Q: The target is the large ribosomal subunit protein uL23 of Neisseria meningitidis serogroup A, with this sequence: MGMNQQRLTQVILAPIVSEKSNVLAEKRNQMTFKVLANATKPEIKAAVELLFGVQVASVTTVTTKGKTKRFGRTLGRRSDVKKAYVSLAAGQELDLEAAAAAADKE

The starting binder is an antibody Fv: VH: EVQLVESGGGLVQPGGSLRLSCAASGYNFTFLAMHWVRQAPGKGLEWVARVRTARGTASYNQKFKGRFTLSVDNSKNTAYLQMNSLRAEDTAVYYCARDNLDWWGQGTLVTVSS VL: DIQMTQSPSSLSASVGDRVTITCRSSQSITDSDGYNSLHWYQQKPGKAPKLLIYTASNLESGVPSRFSGSGSGTDFTLTISSLQPEDFATYFCSQGLNRRTTFGQGTKVEIK

Folding the sequences together gives this model.
Amino acid sequence: MGMNQQRLTQVILAPIVSEKSNVLAEKRNQMTFKVLANATKPEIKAAVELLFGVQVASVTTVTTKGKTKRFGRTLGRRSDVKKAYVSLAAGQELDLEAAAAAADKE
Amino acid sequence: EVQLVESGGGLVQPGGSLRLSCAASGYNFTFLAMHWVRQAPGKGLEWVARVRTARGTASYNQKFKGRFTLSVDNSKNTAYLQMNSLRAEDTAVYYCARDNLDWWGQGTLVTVSS
Amino acid sequence: DIQMTQSPSSLSASVGDRVTITCRSSQSITDSDGYNSLHWYQQKPGKAPKLLIYTASNLESGVPSRFSGSGSGTDFTLTISSLQPEDFATYFCSQGLNRRTTFGQGTKVEIK
């Protein structure tokens, strides 16, 4: 395989559960995850398959640039946010609430 | 690696009850719903119901609602199909299959006969 | 409930033949974005069904490329481009719109 399994357990930060993401899951079997900013589509696919025991059909990513904020006397920047839209094979629907609950415990 | 193992089938008289079990392994049981599908001898496939395993929330084929009840035990990664008021026409092999029917168990035979 | 009608109910064919099975739904099972809630299964005697094609046209892992699916709306087709001895089986379509599954009645493909 060639991918570091330790890396793969770190790629998915959290499932994103919202009104929009629930509609995508139900209508398209498409899940939304917050992922590491440097995560690649092959890494995200492998990570989702490893963590949730599902087969991934496709991955699409979008990065939102972090905003600049002041922290006392210093100027800081929030981290970039990368989202992954993951479509499951076989028309599977992952239970996003269950996945979010599992992620919170970790 | 994914395994679904049905059990609890057997011979039962009309009007009787039977509880089928589906033990799952090889994936996170609460992440995917579980289905029950039956097949009468020599006949086609008939969807019975599905249960969202995390919450125990079930949807039924209207034909069976009221007589059949799904439940789950997440500590055992097991789904159950409780069948009541059984009739001869309920004779079938009952399969469990994880959502969305990509992996099926081997089936368990239920025979309803005097 | 959405009714699924397969055609033909049975057919006889020889190894090497091209086989086409159709599945018609009583209402559209394709959404506005083109997503098809249509799946195909193969079942051999004494065995559980096996998923072949999901979402109308996508091959399940491990399924030979001689199997293909097409269609949208209410009309869908499973094609076996060159029938092999292991393909003699019963084939089912299903729809899963709104997480309420219905199956076609099945198509038995027999050796001639």

Where is the site?

A: It spans helical residues such as R28, K45, E49, F52 and A98, strand residues A57, S58 and S87, and the loop stretches G53 to V56 and A89 to D95. Target residues carry no prefix, while H: and L: mark the binder's heavy and light chains, each numbered sequentially rather than by an antibody scheme. All structures and outcomes here are computed predictions, with no assay behind them. Each design is built on the incumbent, the best so far, and compared with it. Initially that is the starting Fv, which cannot be placed reliably on the target.

Q: What does H:R98N do in CDR-H3?

A: It ranks worse. A long, positive side chain becomes a short, neutral amide, but neither version has a dependable pose, so contacts cannot explain the drop.

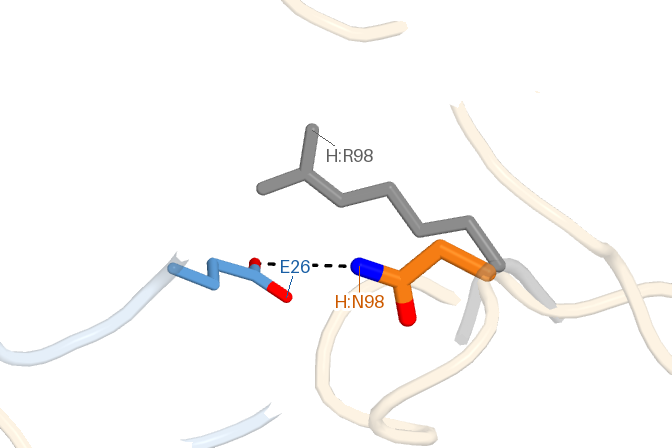
H:R98N near target E26, with the old side chain gray, the new one orange and target residues blue. Each close-up shows one of several predicted models, with close polar atoms joined by dashes; the description keeps to bonds found in a majority of the models.

Q: How about H:N100I in CDR-H3 with L:S32V in CDR-L1?

A: The pair ranks worse. Both swaps replace small polar groups with branched hydrocarbon, and the placement stays uncertain.

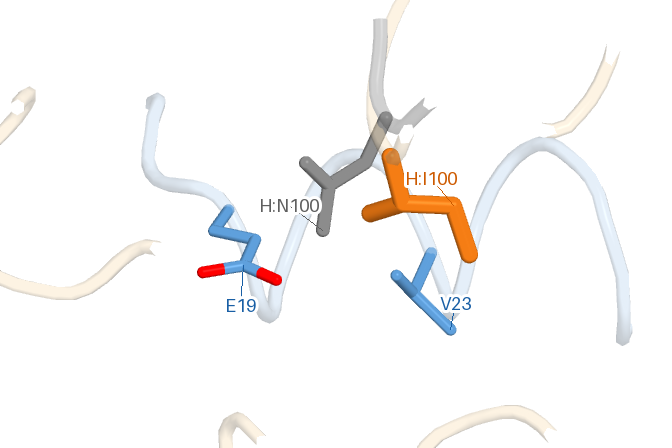
H:N100I with target E19 and V23.

Q: And H:L32F in CDR-H1 with L:R99K in CDR-L3?

A: This design ranks worse. One swap adds an aromatic ring and the other keeps the positive charge, but without a settled interface neither can be singled out.

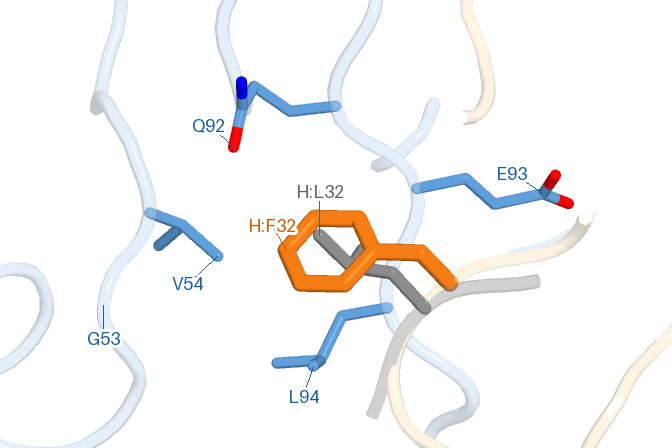
H:L32F beside target G53, V54 and Q92 to L94.

Q: What comes of H:R98S, L:D33E and L:Y54R together?

A: They rank worse. CDR-H3 loses an arginine, an acid in CDR-L1 lengthens, and a framework aromatic becomes a cation. No trustworthy contacts emerge.

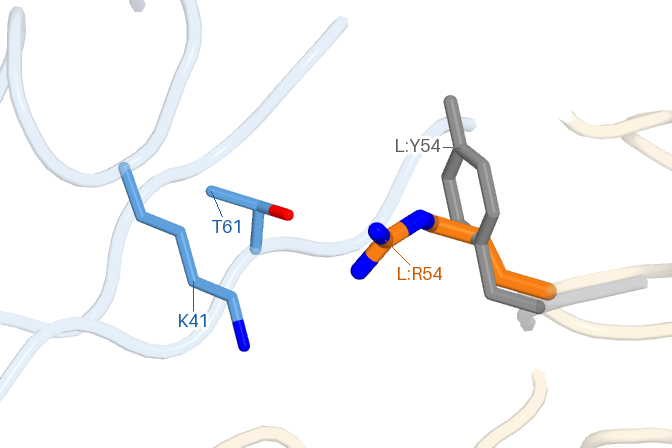
L:Y54R with target K41 and T61.

Q: What about H:F31Y and H:L32I in CDR-H1, plus H:D102L in CDR-H3?

A: The combination ranks worse. Adding a hydroxyl, moving a branch point and making an acid hydrophobic leave the pose unresolved.

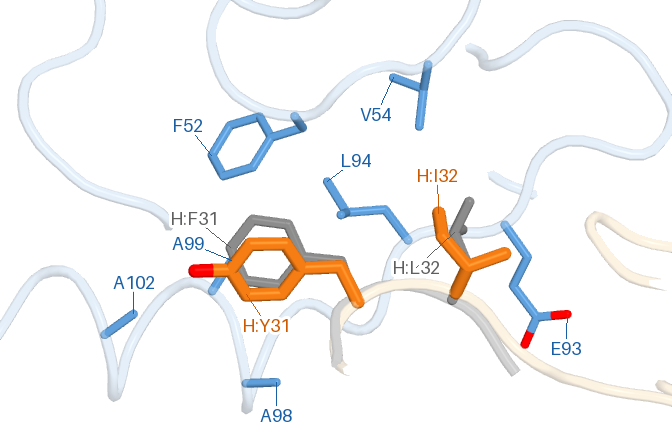
H:F31Y and H:L32I near target F52, L94, A98 and A102.

Q: Suppose H:D102L is paired with H:R98W?

A: That also ranks worse. Opposite charges in CDR-H3 give way to bulky hydrophobic groups, with no credible docking to interpret.

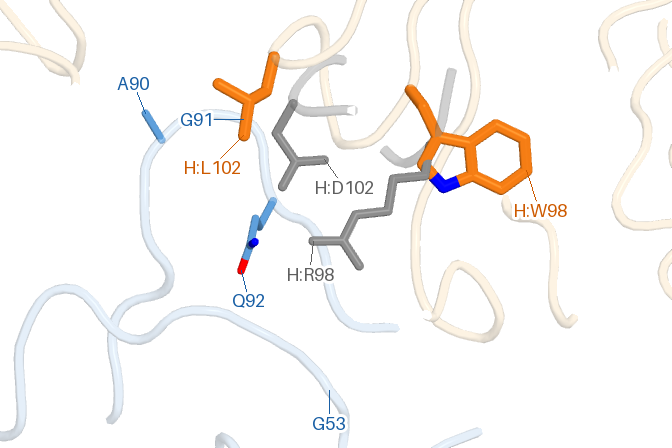
H:D102L and H:R98W near target G53 and A90 to Q92.

Q: How does L:D33S fare alone?

A: It ranks worse. Removing this CDR-L1 charge with a serine is not enough to define a pose.

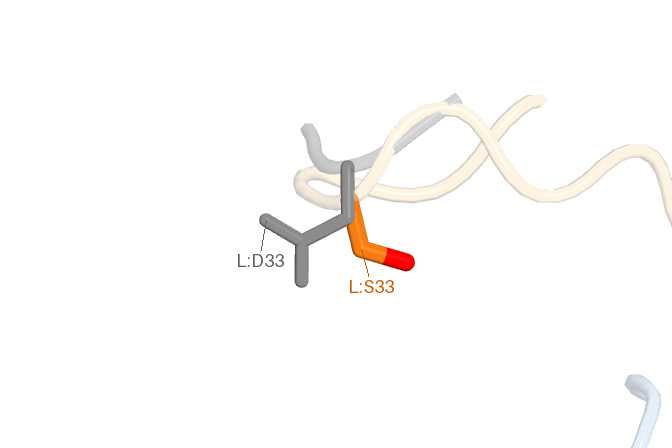
L:D33S, with no target residue close enough to be drawn.

Q: And H:D102T?

A: The threonine design ranks worse. A small, neutral side chain replaces the acid, yet the binder's position remains in doubt.

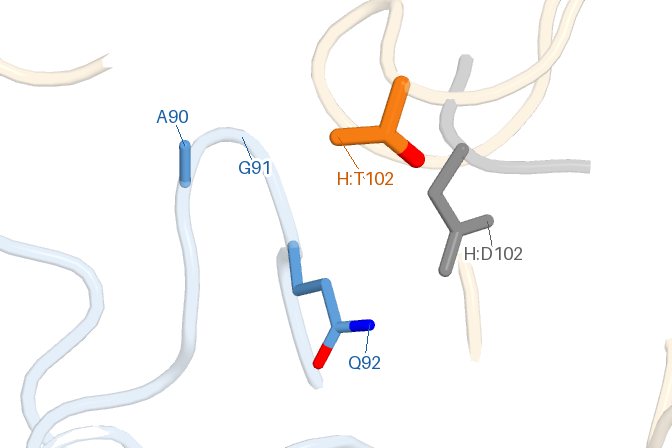
H:D102T beside target A90, G91 and Q92.

Q: What happens with the framework swap L:Y54F?

A: It ranks worse, so the starting Fv remains the incumbent. Only a hydroxyl is removed, though no reliable model shows what that group does in this background.

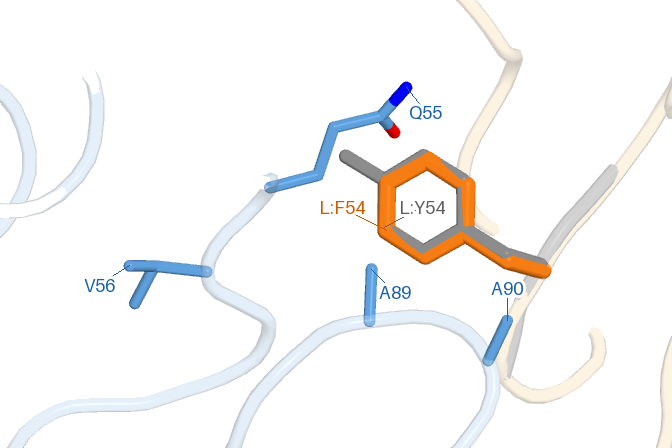
L:Y54F with target Q55, V56, A89 and A90.

Q: What about L:D33N in CDR-L1 with L:G96N in CDR-L3?

A: This design ranks far better and becomes the incumbent. A credible pose appears, in which L:N33 rests against R28 and hydrogen-bonds to its backbone, while L:N96 lies against G91. Asparagine keeps roughly the shape of aspartate but can donate hydrogen bonds, and replacing glycine may stiffen CDR-L3. Either could matter, and since the swaps arrive together the credit cannot be divided.

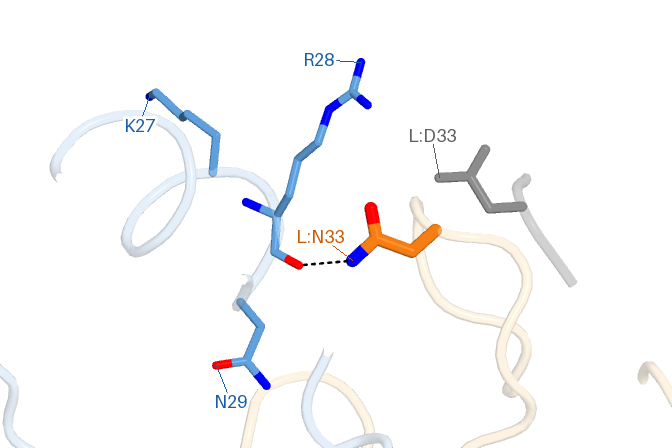
L:D33N beside target K27, R28 and N29.

Q: From there, what does L:N96D do?

A: It ranks far worse. The asparagine's contact with G91 goes, and so does any confidence in the pose. Because the two side chains are nearly the same size, the likely trouble is the negative charge or the loss of the amide donor next to this target loop.

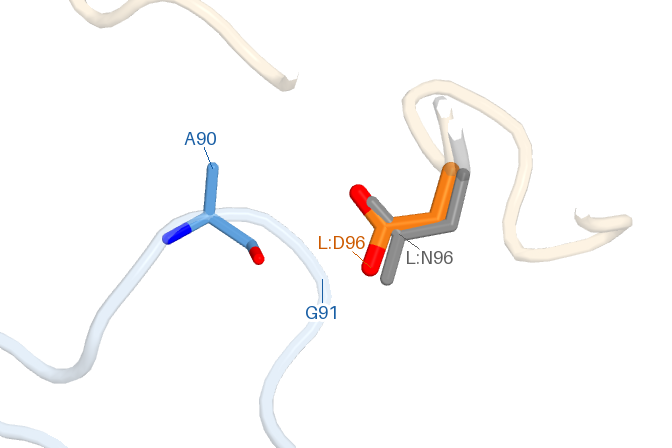
L:N96D near target A90 and G91.

Q: How does H:N100L do?

A: It ranks better and takes over as the incumbent. The asparagine hydrogen-bonds to Q55 and the A90 backbone and leans on Q92. Leucine gives up those bonds and nestles against Q55 and Q92, which suggests that nonpolar bulk suits the space between these glutamines.

The surroundings shift too. H:L32 gains contact with L94, and H:D102 forms a hydrogen bond to Q55. H:D99 trades its bond to Q92 for simple contact, and L:N33 loses its bond to the R28 backbone. The gain may reflect this wider adjustment.

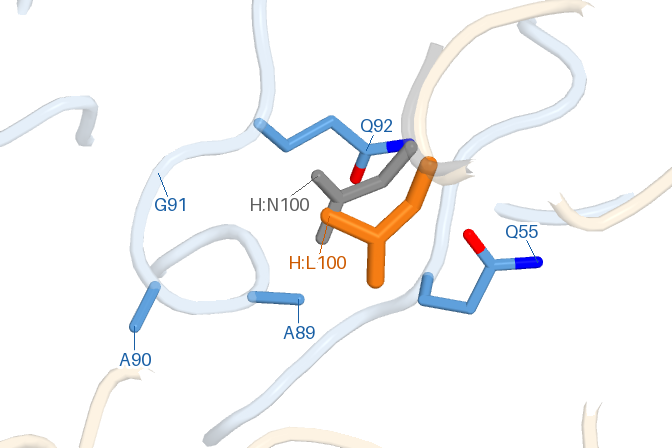
H:N100L among target Q55 and A89 to Q92.

Q: What is the effect of H:L32Y?

A: The design ranks far worse. Leucine sits against G53 and L94, whereas with tyrosine the pose becomes unreliable. A large ring with a polar tip plausibly fits this nonpolar spot poorly.

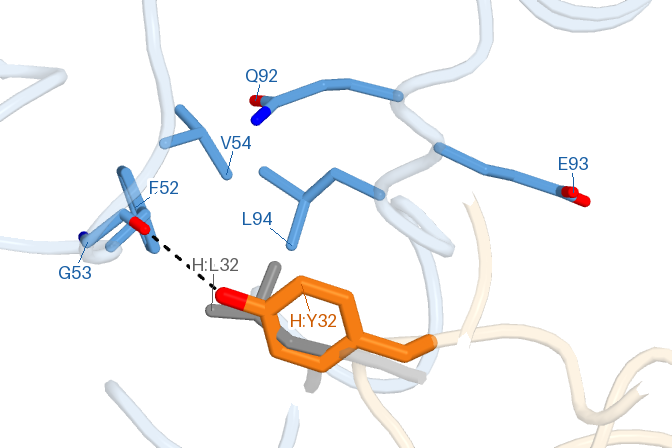
H:L32Y with target F52 to V54 and Q92 to L94.

Q: And H:L32S at the same position?

A: Serine ranks far worse too, again without a dependable pose. It is probably too short and polar to replace leucine against G53 and L94. Taken with tyrosine, this suggests a need for a medium-sized hydrophobic side chain, consistent with the earlier phenylalanine design, although that one carries another swap.

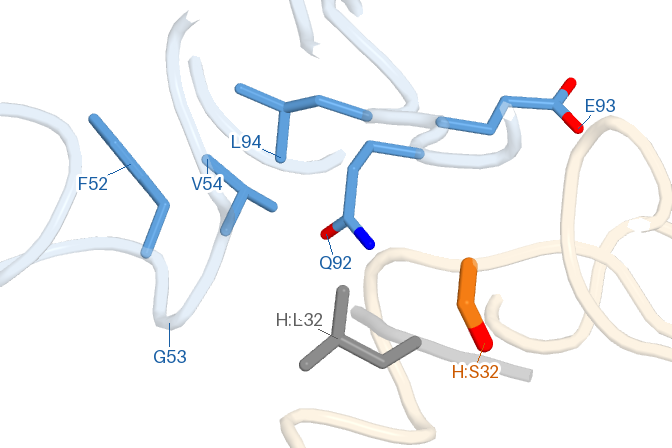
H:L32S with target F52 to V54 and Q92 to L94.

Q: What about H:D102S with L:N58I and L:E60Q, the latter two in CDR-L2?

A: Together they rank better, and all three pass into the new incumbent. L:N58 only grazes V56 and A57, while isoleucine settles against A57, a natural match for its methyl group. L:Q60 keeps the glutamate's hydrogen bond to Q55 and adds closer contact with it. H:S102 gives up the aspartate's bond and snug contact with Q55, merely brushing that residue and G53.

Elsewhere, H:L100 reaches A89, H:D99 returns from simple contact to a hydrogen bond with Q92, and L:N96 loses touch with G91. Shedding negative charge around Q55 may help, as may the isoleucine, but no swap is isolated.

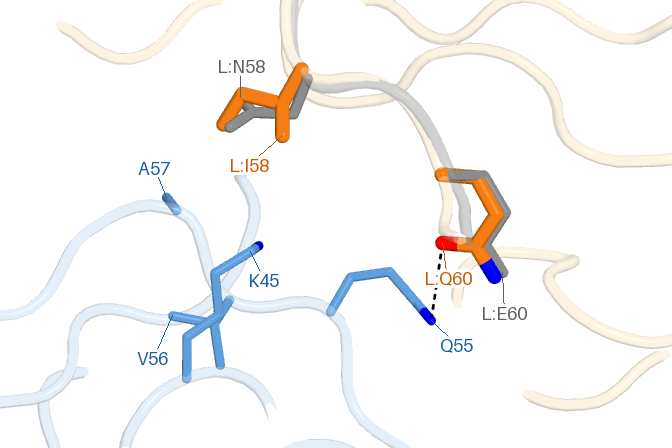
L:N58I and L:E60Q beside target K45, Q55, V56 and A57.

Q: How do H:L32G, H:A54P and L:S37T fare?

A: They rank far worse, and the placement turns uncertain. In the incumbent, H:L32 meets G53 and L94, H:A54 in CDR-H2 touches D95, and L:S37 in CDR-L1 just skims A90. Glycine removes the leucine side chain altogether, making it a suspect given the serine result. However, proline could also distort CDR-H2, and threonine adds bulk near the target.

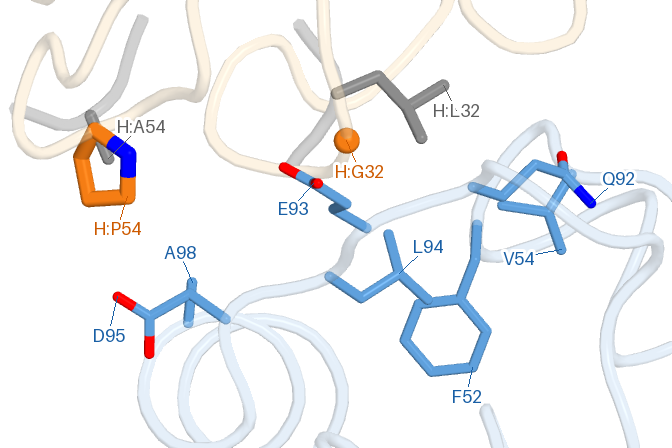
H:L32G and H:A54P near target F52, L94, D95 and A98.

Q: What of H:D99H, L:N33T and L:I58M?

A: This set ranks far worse, with no reliable pose. H:D99 in CDR-H3 hydrogen-bonds to Q92 and the E93 backbone, despite lying against the like-charged E93. Histidine removes that repulsion but may not reproduce the bonding geometry. The other swaps alter the residues touching R28 and A57, so the cause stays open.

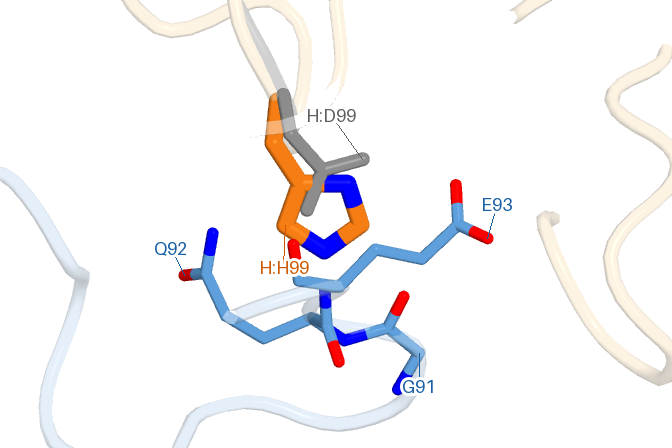
H:D99H beside target G91, Q92 and E93.

Q: And H:D99N with L:Y54Q and L:T55V?

A: The design ranks far worse and cannot be placed with confidence. In the incumbent, L:Y54 hydrogen-bonds to K45, E49 and the V56 backbone while lying against Q55, V56 and A89. Glutamine is unlikely to cover the same surface. Valine lacks the hydroxyl with which L:T55, in CDR-L2, can bond to the A90 backbone, and H:D99N changes the partner of Q92 and E93. Any of these could contribute.

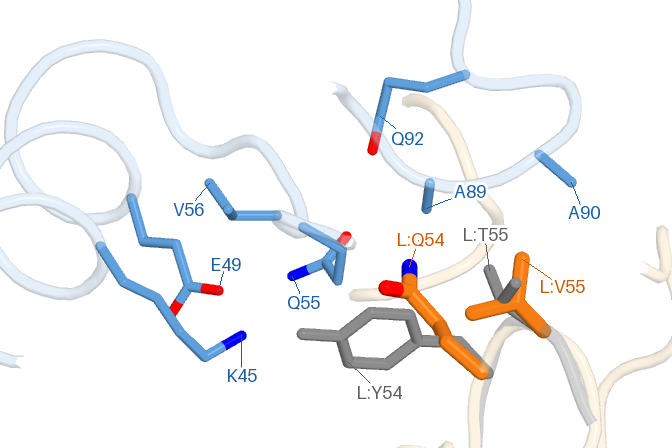
L:Y54Q and L:T55V near target K45, E49, Q55, V56 and A90.

Q: Which design is best overall?

A: It is the one carrying H:N100L, H:D102S, L:D33N, L:N58I, L:E60Q and L:G96N. It ranks far better than the start, with a moderately confident predicted interface. Its sequence is: VH: EVQLVESGGGLVQPGGSLRLSCAASGYNFTFLAMHWVRQAPGKGLEWVARVRTARGTASYNQKFKGRFTLSVDNSKNTAYLQMNSLRAEDTAVYYCARDLLSWWGQGTLVTVSS VL: DIQMTQSPSSLSASVGDRVTITCRSSQSITDSNGYNSLHWYQQKPGKAPKLLIYTASILQSGVPSRFSGSGSGTDFTLTISSLQPEDFATYFCSQNLNRRTTFGQGTKVEIK

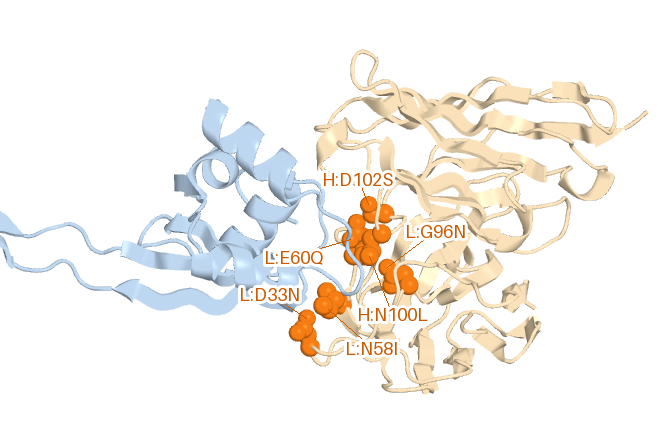
The whole final complex, with the target pale blue, the binder pale orange and side chains that differ from the start as orange spheres.

Q: What does this target want from a binder?

A: The predictions favor hydrophobic side chains at H:32 against G53 and L94, and at H:100 against Q55, A89 and Q92. Leucine serves at both, with support from single swaps. In the model, H:F31 extends this cover over F52, L94, A98, A99 and A102, and L:I58 meets A57.

The target's acids take positive partners, with salt bridges from H:R50 and H:R52 to E93 and from H:R55 to D95. Hydrogen-bonding side chains hold the loops: H:R98 at G53, H:D99 and L:R99 at Q92, L:H39 and L:T55 at A90, and L:Q60 at Q55. Tyrosines combine bonding with broad contact, L:Y54 around K45, E49 and V56, and L:Y35 along A57, S58 and S87. These roles rest mostly on the modelled structure rather than on isolated swaps.

The favored design also has neutral amides at L:33, beside R28, and at L:96. The clearest things to avoid are aspartate at L:96 and tyrosine or serine at H:32. Combined swaps that disturb H:D99 and the light-chain contacts also rank far worse, so the predictions favor keeping that network intact.